# Antibody variants against an Escherichia coli autotransporter

The target was a segment of an autotransporter from Escherichia coli.

Target sequence: MATALYSPIALASTVEYGETVDGVVLEKDIQLVYGTANNTKINPGGEQHIKEFGVSSNTEIKGGYQYIEMNGTAEYSVLNDGYQIVQMGGAANQTTLNNGVLQVYGAANDPTIKGGRLIVEKDGITVLAAIEKGGLLEVKEGD

Starting antibody Fv: VH: EVQLQQSGPELVQPGASVKISCKTSGYPSPKYYIHWVKQSHGKSLEWIGGIYNANDKTSYKQSFKDKATLTVDKSSSTAYMELNSLTSEDSAVYYCATYSGDYWGQGTLVTVSA VL: DILLTQSPAILSVSPGERVSFSCRASQSVGHFLHWFQQRINGSPRLLIEYALHPLSGIPSRFSGSGSGTDFTLTINSVESEDIADYYCQQTTQDPLTFGSGTKLEIK

Computed backbone of the complex, before any changes:
Amino acid sequence: MATALYSPIALASTVEYGETVDGVVLEKDIQLVYGTANNTKINPGGEQHIKEFGVSSNTEIKGGYQYIEMNGTAEYSVLNDGYQIVQMGGAANQTTLNNGVLQVYGAANDPTIKGGRLIVEKDGITVLAAIEKGGLLEVKEGD
Amino acid sequence: EVQLQQSGPELVQPGASVKISCKTSGYPSPKYYIHWVKQSHGKSLEWIGGIYNANDKTSYKQSFKDKATLTVDKSSSTAYMELNSLTSEDSAVYYCATYSGDYWGQGTLVTVSA
Amino acid sequence: DILLTQSPAILSVSPGERVSFSCRASQSVGHFLHWFQQRINGSPRLLIEYALHPLSGIPSRFSGSGSGTDFTLTINSVESEDIADYYCQQTTQDPLTFGSGTKLEIK
């Protein structure tokens, strides 16, 4: 493996404002999304950070983290394990939660909860949540 | 270009209150978050709290909950921090900053003198 | 609260030397660790976000590394304009916290 890449630390990549990327797989990587990221897969150790005005679409979370920051948006995410964290001012639209944790300080709109935990933190908002057998909703103090 | 312009220095007596302003211009969204940070002379930065102007929601470090009050005036794009019951321990430079910390105000010196 | 310990408090080096700043967190902060520069009489300036990502316009001599609890800011070849205080900050949880800082001096 004389030509193998040496990577003793986690790597970060950036989807710049106005750029679009498709089909990235994150494993022990960080993706910073100022632009648009479609069809990203987040495996254990991977992190996607949706920055202000950034958009992700059809992200599959399979054991890592998706962070949705102020004025960032995630559309149609599927959470099969791991975490979707919606920070203040962020929005997660039409997330399907099969397992793992959807934690909401901002807004979760039209989520479908088939398993796992939806946690609505202080001042967090969920609208039109559909909670099926096997899902758990927790609402924290403050609202 | 994003700019945060803070109000000028304040010299105040113990027990008084002061209200510091932070006017934002050039931000590419009408919705944004402002952090407030304290720096005593020769010391590190200390986060006070922040406010999201879309819904006026605030977050405070516990030690500042009874000291600082954060507000916004959306029509003027101005965030405010009021410090009450001032003591010499409140003498510091106070900064406002954007959510990511990529833009900072110039700082407001508050001096509390006996 | 998450305590960030920066060491040493003062670094004194000659121009052109490589210098490293250390930041250690009292618990894991993942990659939610950011580095700031503050020149005398200046406002803080964000240099590195998420431990590894230099902001646009930051000279290439600055780099960041680490994750979890141990983080390093490195200047390859120190220049006189780099005289400043350097702070780390965590953003994993409220309250947001800063390290105590490391002052960089040029001999």
């Amino acid at each position: 493996m004389a030509t193998a890449l040496y990577s003793p630390i986690a790597l970060a990549s950036t989807v710049e404002y106005g750029e679009t990327v498709d089909g990235v797989v994150l494993e022990k990587d960080i993706q910073l999304v100022y632009g648009t990221a479609n069809n990203t897969k987040i495996n254990p150790g991977g992190e996607q950070h949706i920055k202000e005005f950034g958009v992700s679409s059809n992200t599959e979370i399979k054991g890592g983290y998706q962070y949705i920051e102020m004025n960032g948006t995630a559309e149609y995410s599927v959470l099969n394990d791991g975490y979707q964290i919606v920070q203040m001012g962020g929005a997660a639209n039409q997330t399907t939660l099969n397992n793992g944790v959807l934690q909401v300080y901002g807004a979760a709109n039209d989520p479908t909860i088939k398993g796992g935990r939806l946690i609505v933190e202080k001042d967090g908002i969920t609208v039109l949540a559909a909670i099926e057998k096997g899902g758990l909703l927790e609402v924290k103090e403050g609202d | 270009e994003v700019q945060l312009q803070q109000s000028g220095p304040e010299l105040v007596q113990p027990g008084a209150s002061v209200k510091i302003s932070c006017k934002t211009s050039g931000y590419p969204s009408p919705k944004y978050y402002i952090h407030w940070v304290k720096q005593s002379h020769g010391k590190s930065l200390e986060w006070i709290g922040g406010i999201y102007n879309a819904n006026d929601k605030t977050s405070y470090k516990q030690s500042f909950k009874d000291k600082a009050t954060l507000t916004v005036d959306k029509s003027s794009s101005t965030a405010y921090m009021e410090l009450n019951s001032l003591t010499s321990e409140d003498s510091a430079v106070y900064y406002c900053a954007t959510y990511s910390g990529d833009y900072w105000g110039q700082g407001t010196l508050v001096t509390v003198s006996a | 609260d998450i305590l960030l310990t920066q060491s040493p408090a003062i670094l004194s080096v000659s121009p052109g030397e490589r210098v490293s700043f250390s930041c250690r967190a009292s618990q894991s902060v993942g990659h939610f660790l950011h580095w700031f520069q503050q020149r005398i009489n200046g406002s803080p300036r964000l240099l590195i976000e998420y431990a590894l990502h230099p902001l646009s316009g930051i000279p290439s001599r600055f780099s960041g590394s680490g994750s979890g609890t141990d983080f390093t800011l490195t200047i390859n070849s120190v220049e006189s304009e780099d005289i400043a205080d350097y702070y780390c900050q965590q953003t994993t949880q409220d309250p947001l916290t800063f390290g105590s800082g490391t002052k960089l001096e040029i001999k």

The site comprised target strand residues T14, I30, L32, E47, H49 and Y67, and loop residues A12, E16, Y17, Y34, K51, E52, F53, E69, M70, N71 and Q87. Numbering is sequential along each chain, and antibody residues are marked heavy or light. All structures and binding changes were computed from modelled interfaces, not measured. Each variant was built on, and compared with, the best design so far.

## 1. Heavy Y99->I

Heavy Y99->I, in CDR-H3, was predicted to weaken binding and was dropped. Neither this variant nor the starting design could be placed reliably on the target, so contacts offered no explanation.

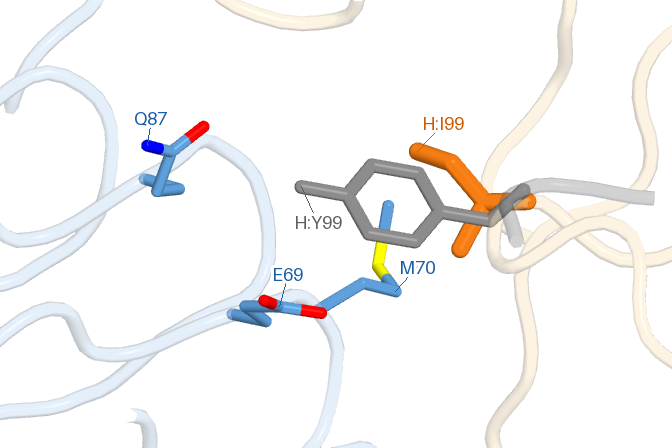
Heavy Y99->I near target E69, M70 and Q87, with the old side chain in gray, the new one in orange and target residues in blue. In every panel, a dashed line is a polar contact in that particular model; the text counts only contacts that most of the models share.

## 2. Heavy D102->N / light H53->I

Heavy D102->N / light H53->I was predicted to strengthen binding greatly and became the best design so far. The antibody now adopted a defined pose. Light I53, in CDR-L2, lay against target A12, I30 and L32, a nonpolar patch that plausibly suited isoleucine better than histidine. Heavy N102, in CDR-H3, removed a negative charge but made no lasting contact. Their separate contributions were unresolved.

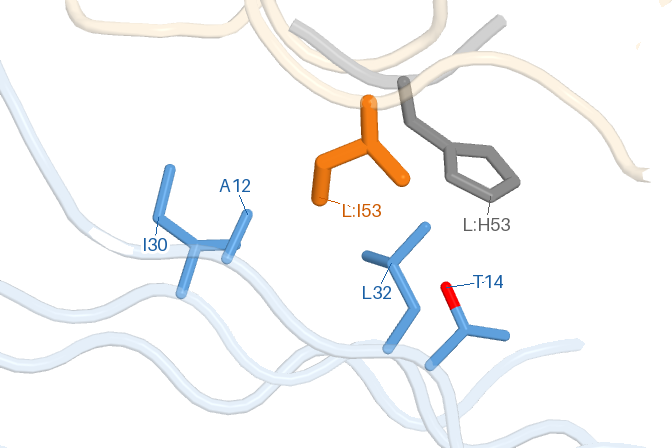
Light H53->I with target A12, T14, I30 and L32.

## 3. Light H31->N / light I53->F

The predicted effect of light H31->N / light I53->F was negative, and both were discarded. Light H31, in CDR-L1, had rested on target I30 and hydrogen-bonded to E47, whereas asparagine only grazed them. Light F53 reached the same patch as isoleucine. The lost bond was a plausible cause, although the bulkier ring may also have fitted less well.

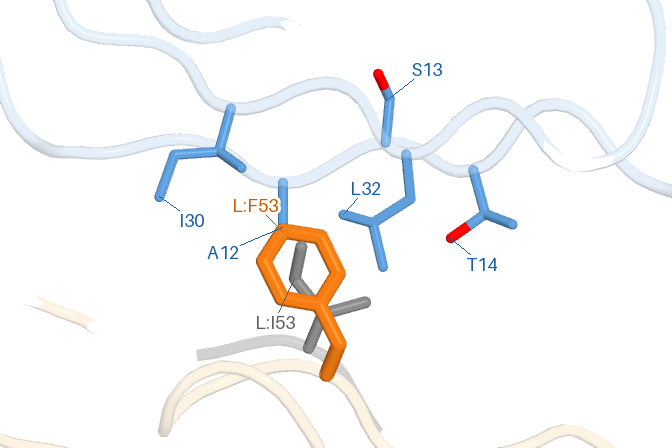
Light I53->F with target A12, S13, T14, I30 and L32.

## 4. Heavy Y27->D / heavy Y33->L

Heavy Y27->D / heavy Y33->L, both in CDR-H1, was predicted to be highly damaging and was rejected. Heavy Y27 had contacted target E52 and F53, with a hydrogen bond to E52, and heavy Y33 had lain against target M70 and M88. The variant had no dependable pose. Aspartate may have been repelled by E52, or leucine may have covered the methionines poorly.

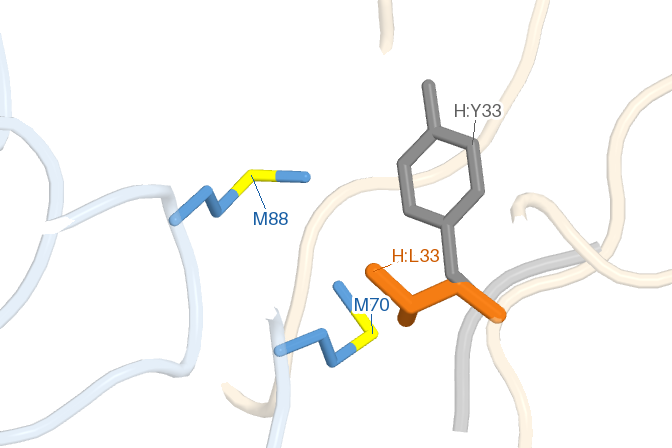
Heavy Y33->L with target M70 and M88, the variant laid onto the earlier design's pose.

## 5. Light Y50->H

With light Y50->H, in CDR-L2, the modelled interaction got stronger, and the replacement was kept. Histidine retained the tyrosine's contacts with target L32 and H49 and its hydrogen bond to K51, but lost the bond to E69 and the packing against K51. Elsewhere, heavy Y52 left target M88 and gained a hydrogen bond to N71. The smaller ring may have let the antibody settle differently, though the contacts did not clearly explain the gain.

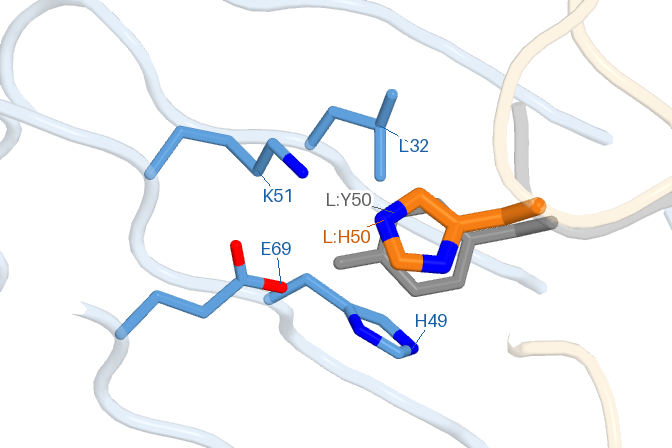
Light Y50->H with target L32, H49, K51 and E69.

## 6. Light E49->V

Light E49->V was predicted to diminish binding sharply and was not retained. This framework glutamate had touched target L32, hydrogen-bonded to Y34 and formed a salt bridge with K51. Valine can make neither polar interaction, which probably explained why the variant lost its defined pose.

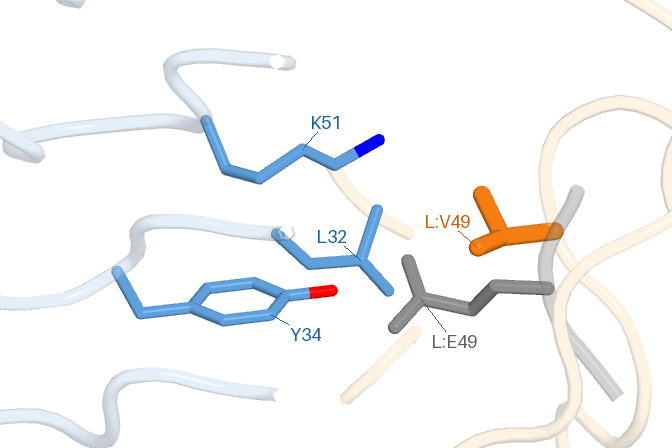
Light E49->V with target L32, Y34 and K51.

## 7. Light L55->R

Light L55->R, in CDR-L2, was predicted to boost binding and was carried forward. Leucine had made no persistent contact, whereas the long, positive arginine formed a salt bridge with target E16, the likely source of the gain. Light E49 also came to rest against target Y34, while heavy Y99 lost a hydrogen bond to target Q87.

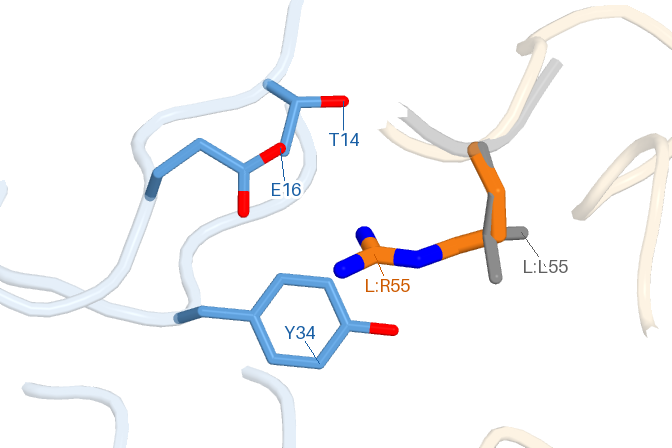
Light L55->R with target T14, E16 and Y34.

## 8. Light F32->R / light H50->Y

The modelled interaction got much weaker with light F32->R / light H50->Y, and the pair was discarded. Light F32, in CDR-L1, had lain against the rings of target H49 and Y67, while arginine only brushed these, E69 and Q87. Light Y50 added hydrogen bonds to target H49 and E69, but light E49 lost its salt bridge with K51. Tyrosine had already fared worse than histidine here, and losing the aromatic contact at light 32 probably compounded the cost.

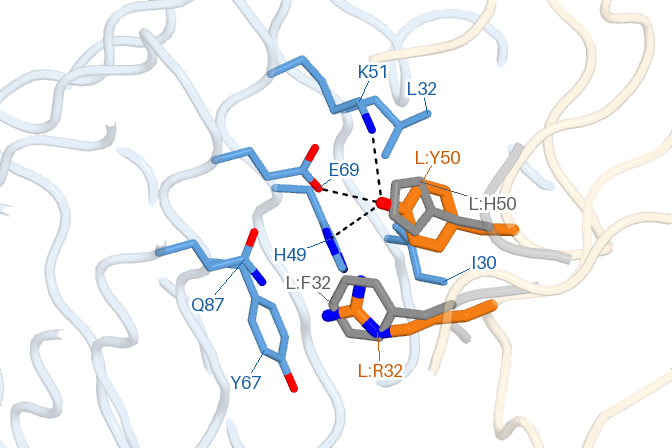
Light F32->R and light H50->Y with target I30, L32, H49, K51, Y67, E69 and Q87.

## 9. Heavy Y52->N / light I53->V

Heavy Y52->N / light I53->V was predicted to be advantageous and became the best design so far. Heavy N52, in CDR-H2, kept the contact with target M70 and the hydrogen bond to N71, but gave up packing against N71 and G89. Light V53 still covered target A12, I30 and L32.

Elsewhere, the heavy Y33 backbone gained a hydrogen bond to target E52, and light L52 reached target I30. The heavy K31 backbone lost its bond to target N71, and heavy K57 its salt bridge with target D123. Smaller side chains may have allowed a closer fit, but neither replacement was tested alone.

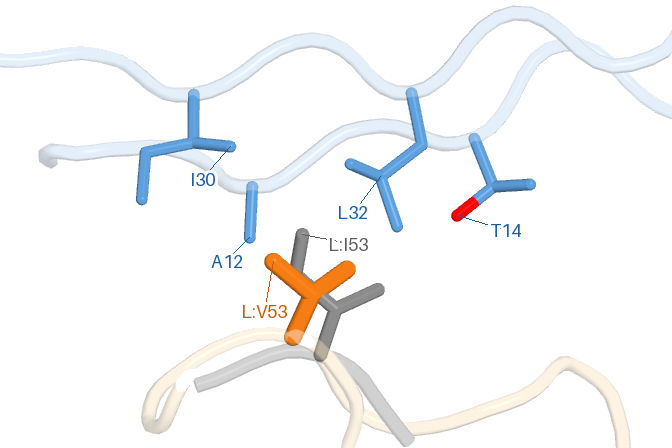
Light I53->V with target A12, T14, I30 and L32.

## 10. Light V53->A / light S56->N

Light V53->A / light S56->N, both in CDR-L2, left predicted binding about the same and was not adopted. Alanine touched target L32 but no longer A12 or I30, and asparagine only skimmed target E16, to which serine had hydrogen-bonded. These lost contacts did not explain the neutral result.

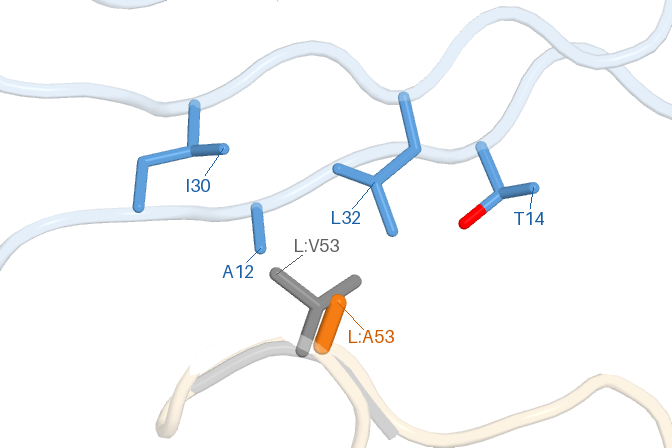
Light V53->A with target A12, T14, I30 and L32.

## 11. Heavy K57->A

Heavy K57->A, in CDR-H2, was predicted to be tolerated, and the best design so far stood. The lysine had already lost its salt bridge, and neither it nor alanine engaged the target consistently.

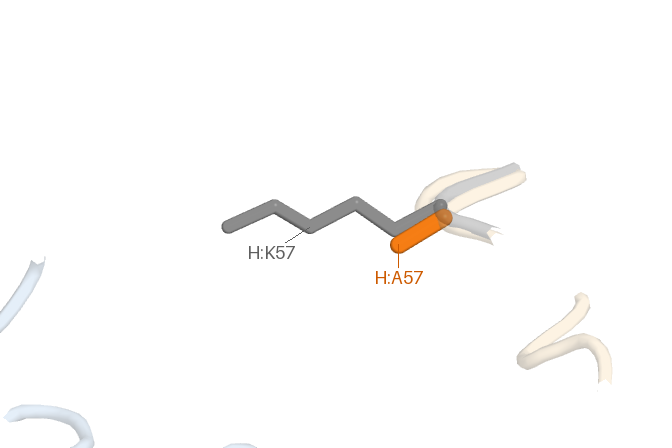
Heavy K57->A, with no target residue close enough to be drawn.

## 12. Heavy K57->A / light T92->K

The predicted effect of heavy K57->A / light T92->K was neutral, and neither was kept. Neither position held a stable contact before or after. Since the alanine alone had changed little, the new CDR-L3 lysine apparently added little too, presumably for lack of an acidic partner.

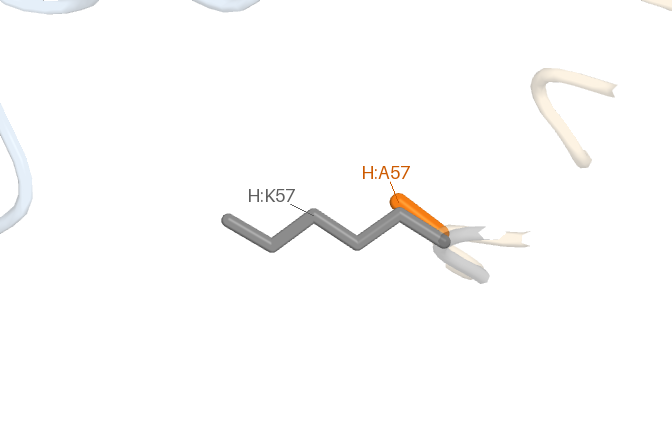
Heavy K57->A, with no target residue near enough to appear.

## 13. Heavy P28->M / heavy N102->V

With heavy P28->M / heavy N102->V, the modelled interaction was essentially unchanged, and the pair was set aside. In CDR-H1, proline had touched target Y17 and F53, while methionine reached only Y17. Heavy V102 rested against target Y34, which asparagine had merely grazed. The loss and gain may have cancelled, or both may have been minor.

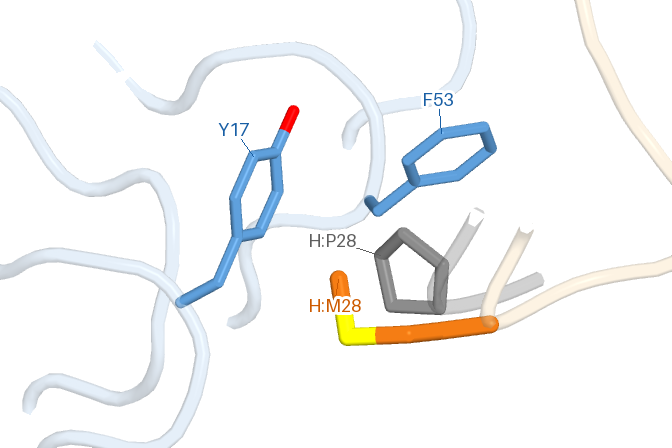
Heavy P28->M with target Y17 and F53.

## 14. Heavy S100->F

Heavy S100->F, in CDR-H3, was predicted to weaken binding and was rejected. Serine had sat against target Y34, whereas phenylalanine lay among K51, E52 and E69. A large nonpolar ring probably shielded these charges from water without offering them polar partners.

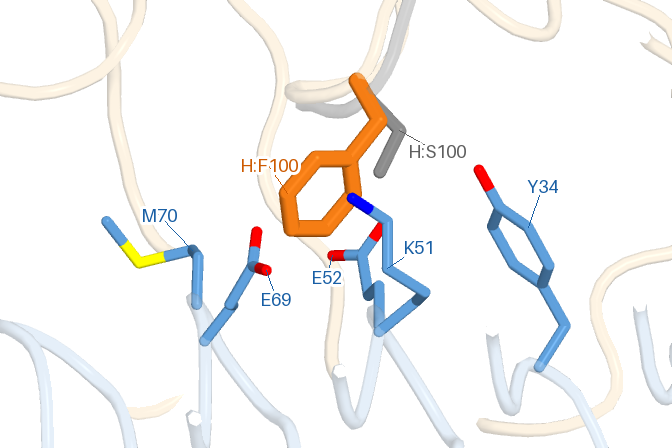
Heavy S100->F with target Y34, K51, E52, E69 and M70.

## 15. Heavy Y27->L

Heavy Y27->L was predicted to be tolerated but offered no advantage and was not kept. Both side chains lay against target F53, and the tyrosine no longer had its earlier bond to E52. Nonpolar contact therefore seemed sufficient here.

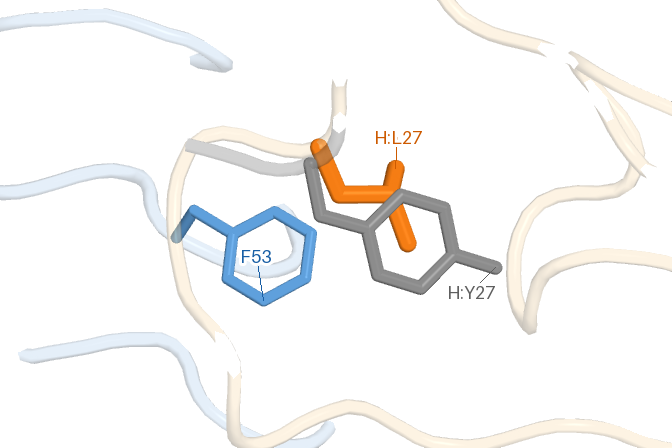
Heavy Y27->L with target F53.

## Final design and what the target favors

Variant 9 was the best overall, with a confidently modelled interface and much stronger predicted binding than the start. It carried heavy Y52->N / heavy D102->N / light Y50->H / light H53->V / light L55->R.

Final sequence: VH: EVQLQQSGPELVQPGASVKISCKTSGYPSPKYYIHWVKQSHGKSLEWIGGINNANDKTSYKQSFKDKATLTVDKSSSTAYMELNSLTSEDSAVYYCATYSGNYWGQGTLVTVSA VL: DILLTQSPAILSVSPGERVSFSCRASQSVGHFLHWFQQRINGSPRLLIEHALVPRSGIPSRFSGSGSGTDFTLTINSVESEDIADYYCQQTTQDPLTFGSGTKLEIK

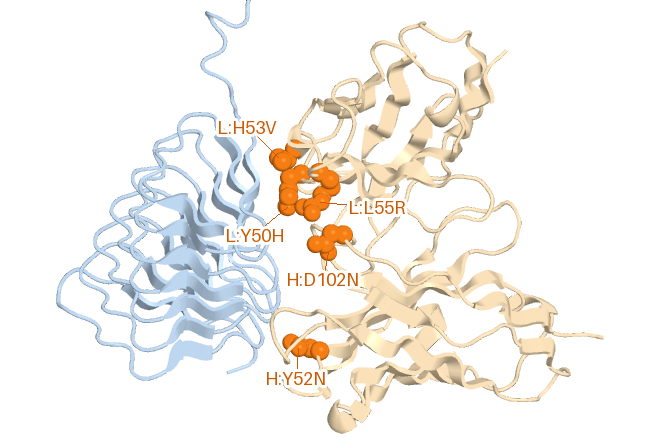
The final complex, with the target in pale blue, the antibody in pale orange and side chains differing from the start as orange spheres.

The predictions favored charge pairing around CDR-L2, with glutamate at light 49 for target K51 and Y34, and arginine at light 55 for target E16. Histidine was preferred to tyrosine at light 50, beside target L32, H49, K51 and E69. A compact aliphatic residue at light 53 suited the target A12, I30 and L32 patch. Paired replacements also suggested keeping light H31 for target E47 and aromatic light F32 for target H49 and Y67.

On the heavy chain, the predictions favored nonpolar contact with target F53, from tyrosine or leucine at heavy 27, and a small residue at heavy 100. Heavy Y33, N52 and Y99 surrounded target M70, with N52 hydrogen-bonding to N71. Heavy 57 and light 92 appeared to matter little. The predictions argued against removing the acid at light 49, placing a bulky nonpolar ring among target K51, E52 and E69, or combining aspartate at heavy 27 with leucine at heavy 33.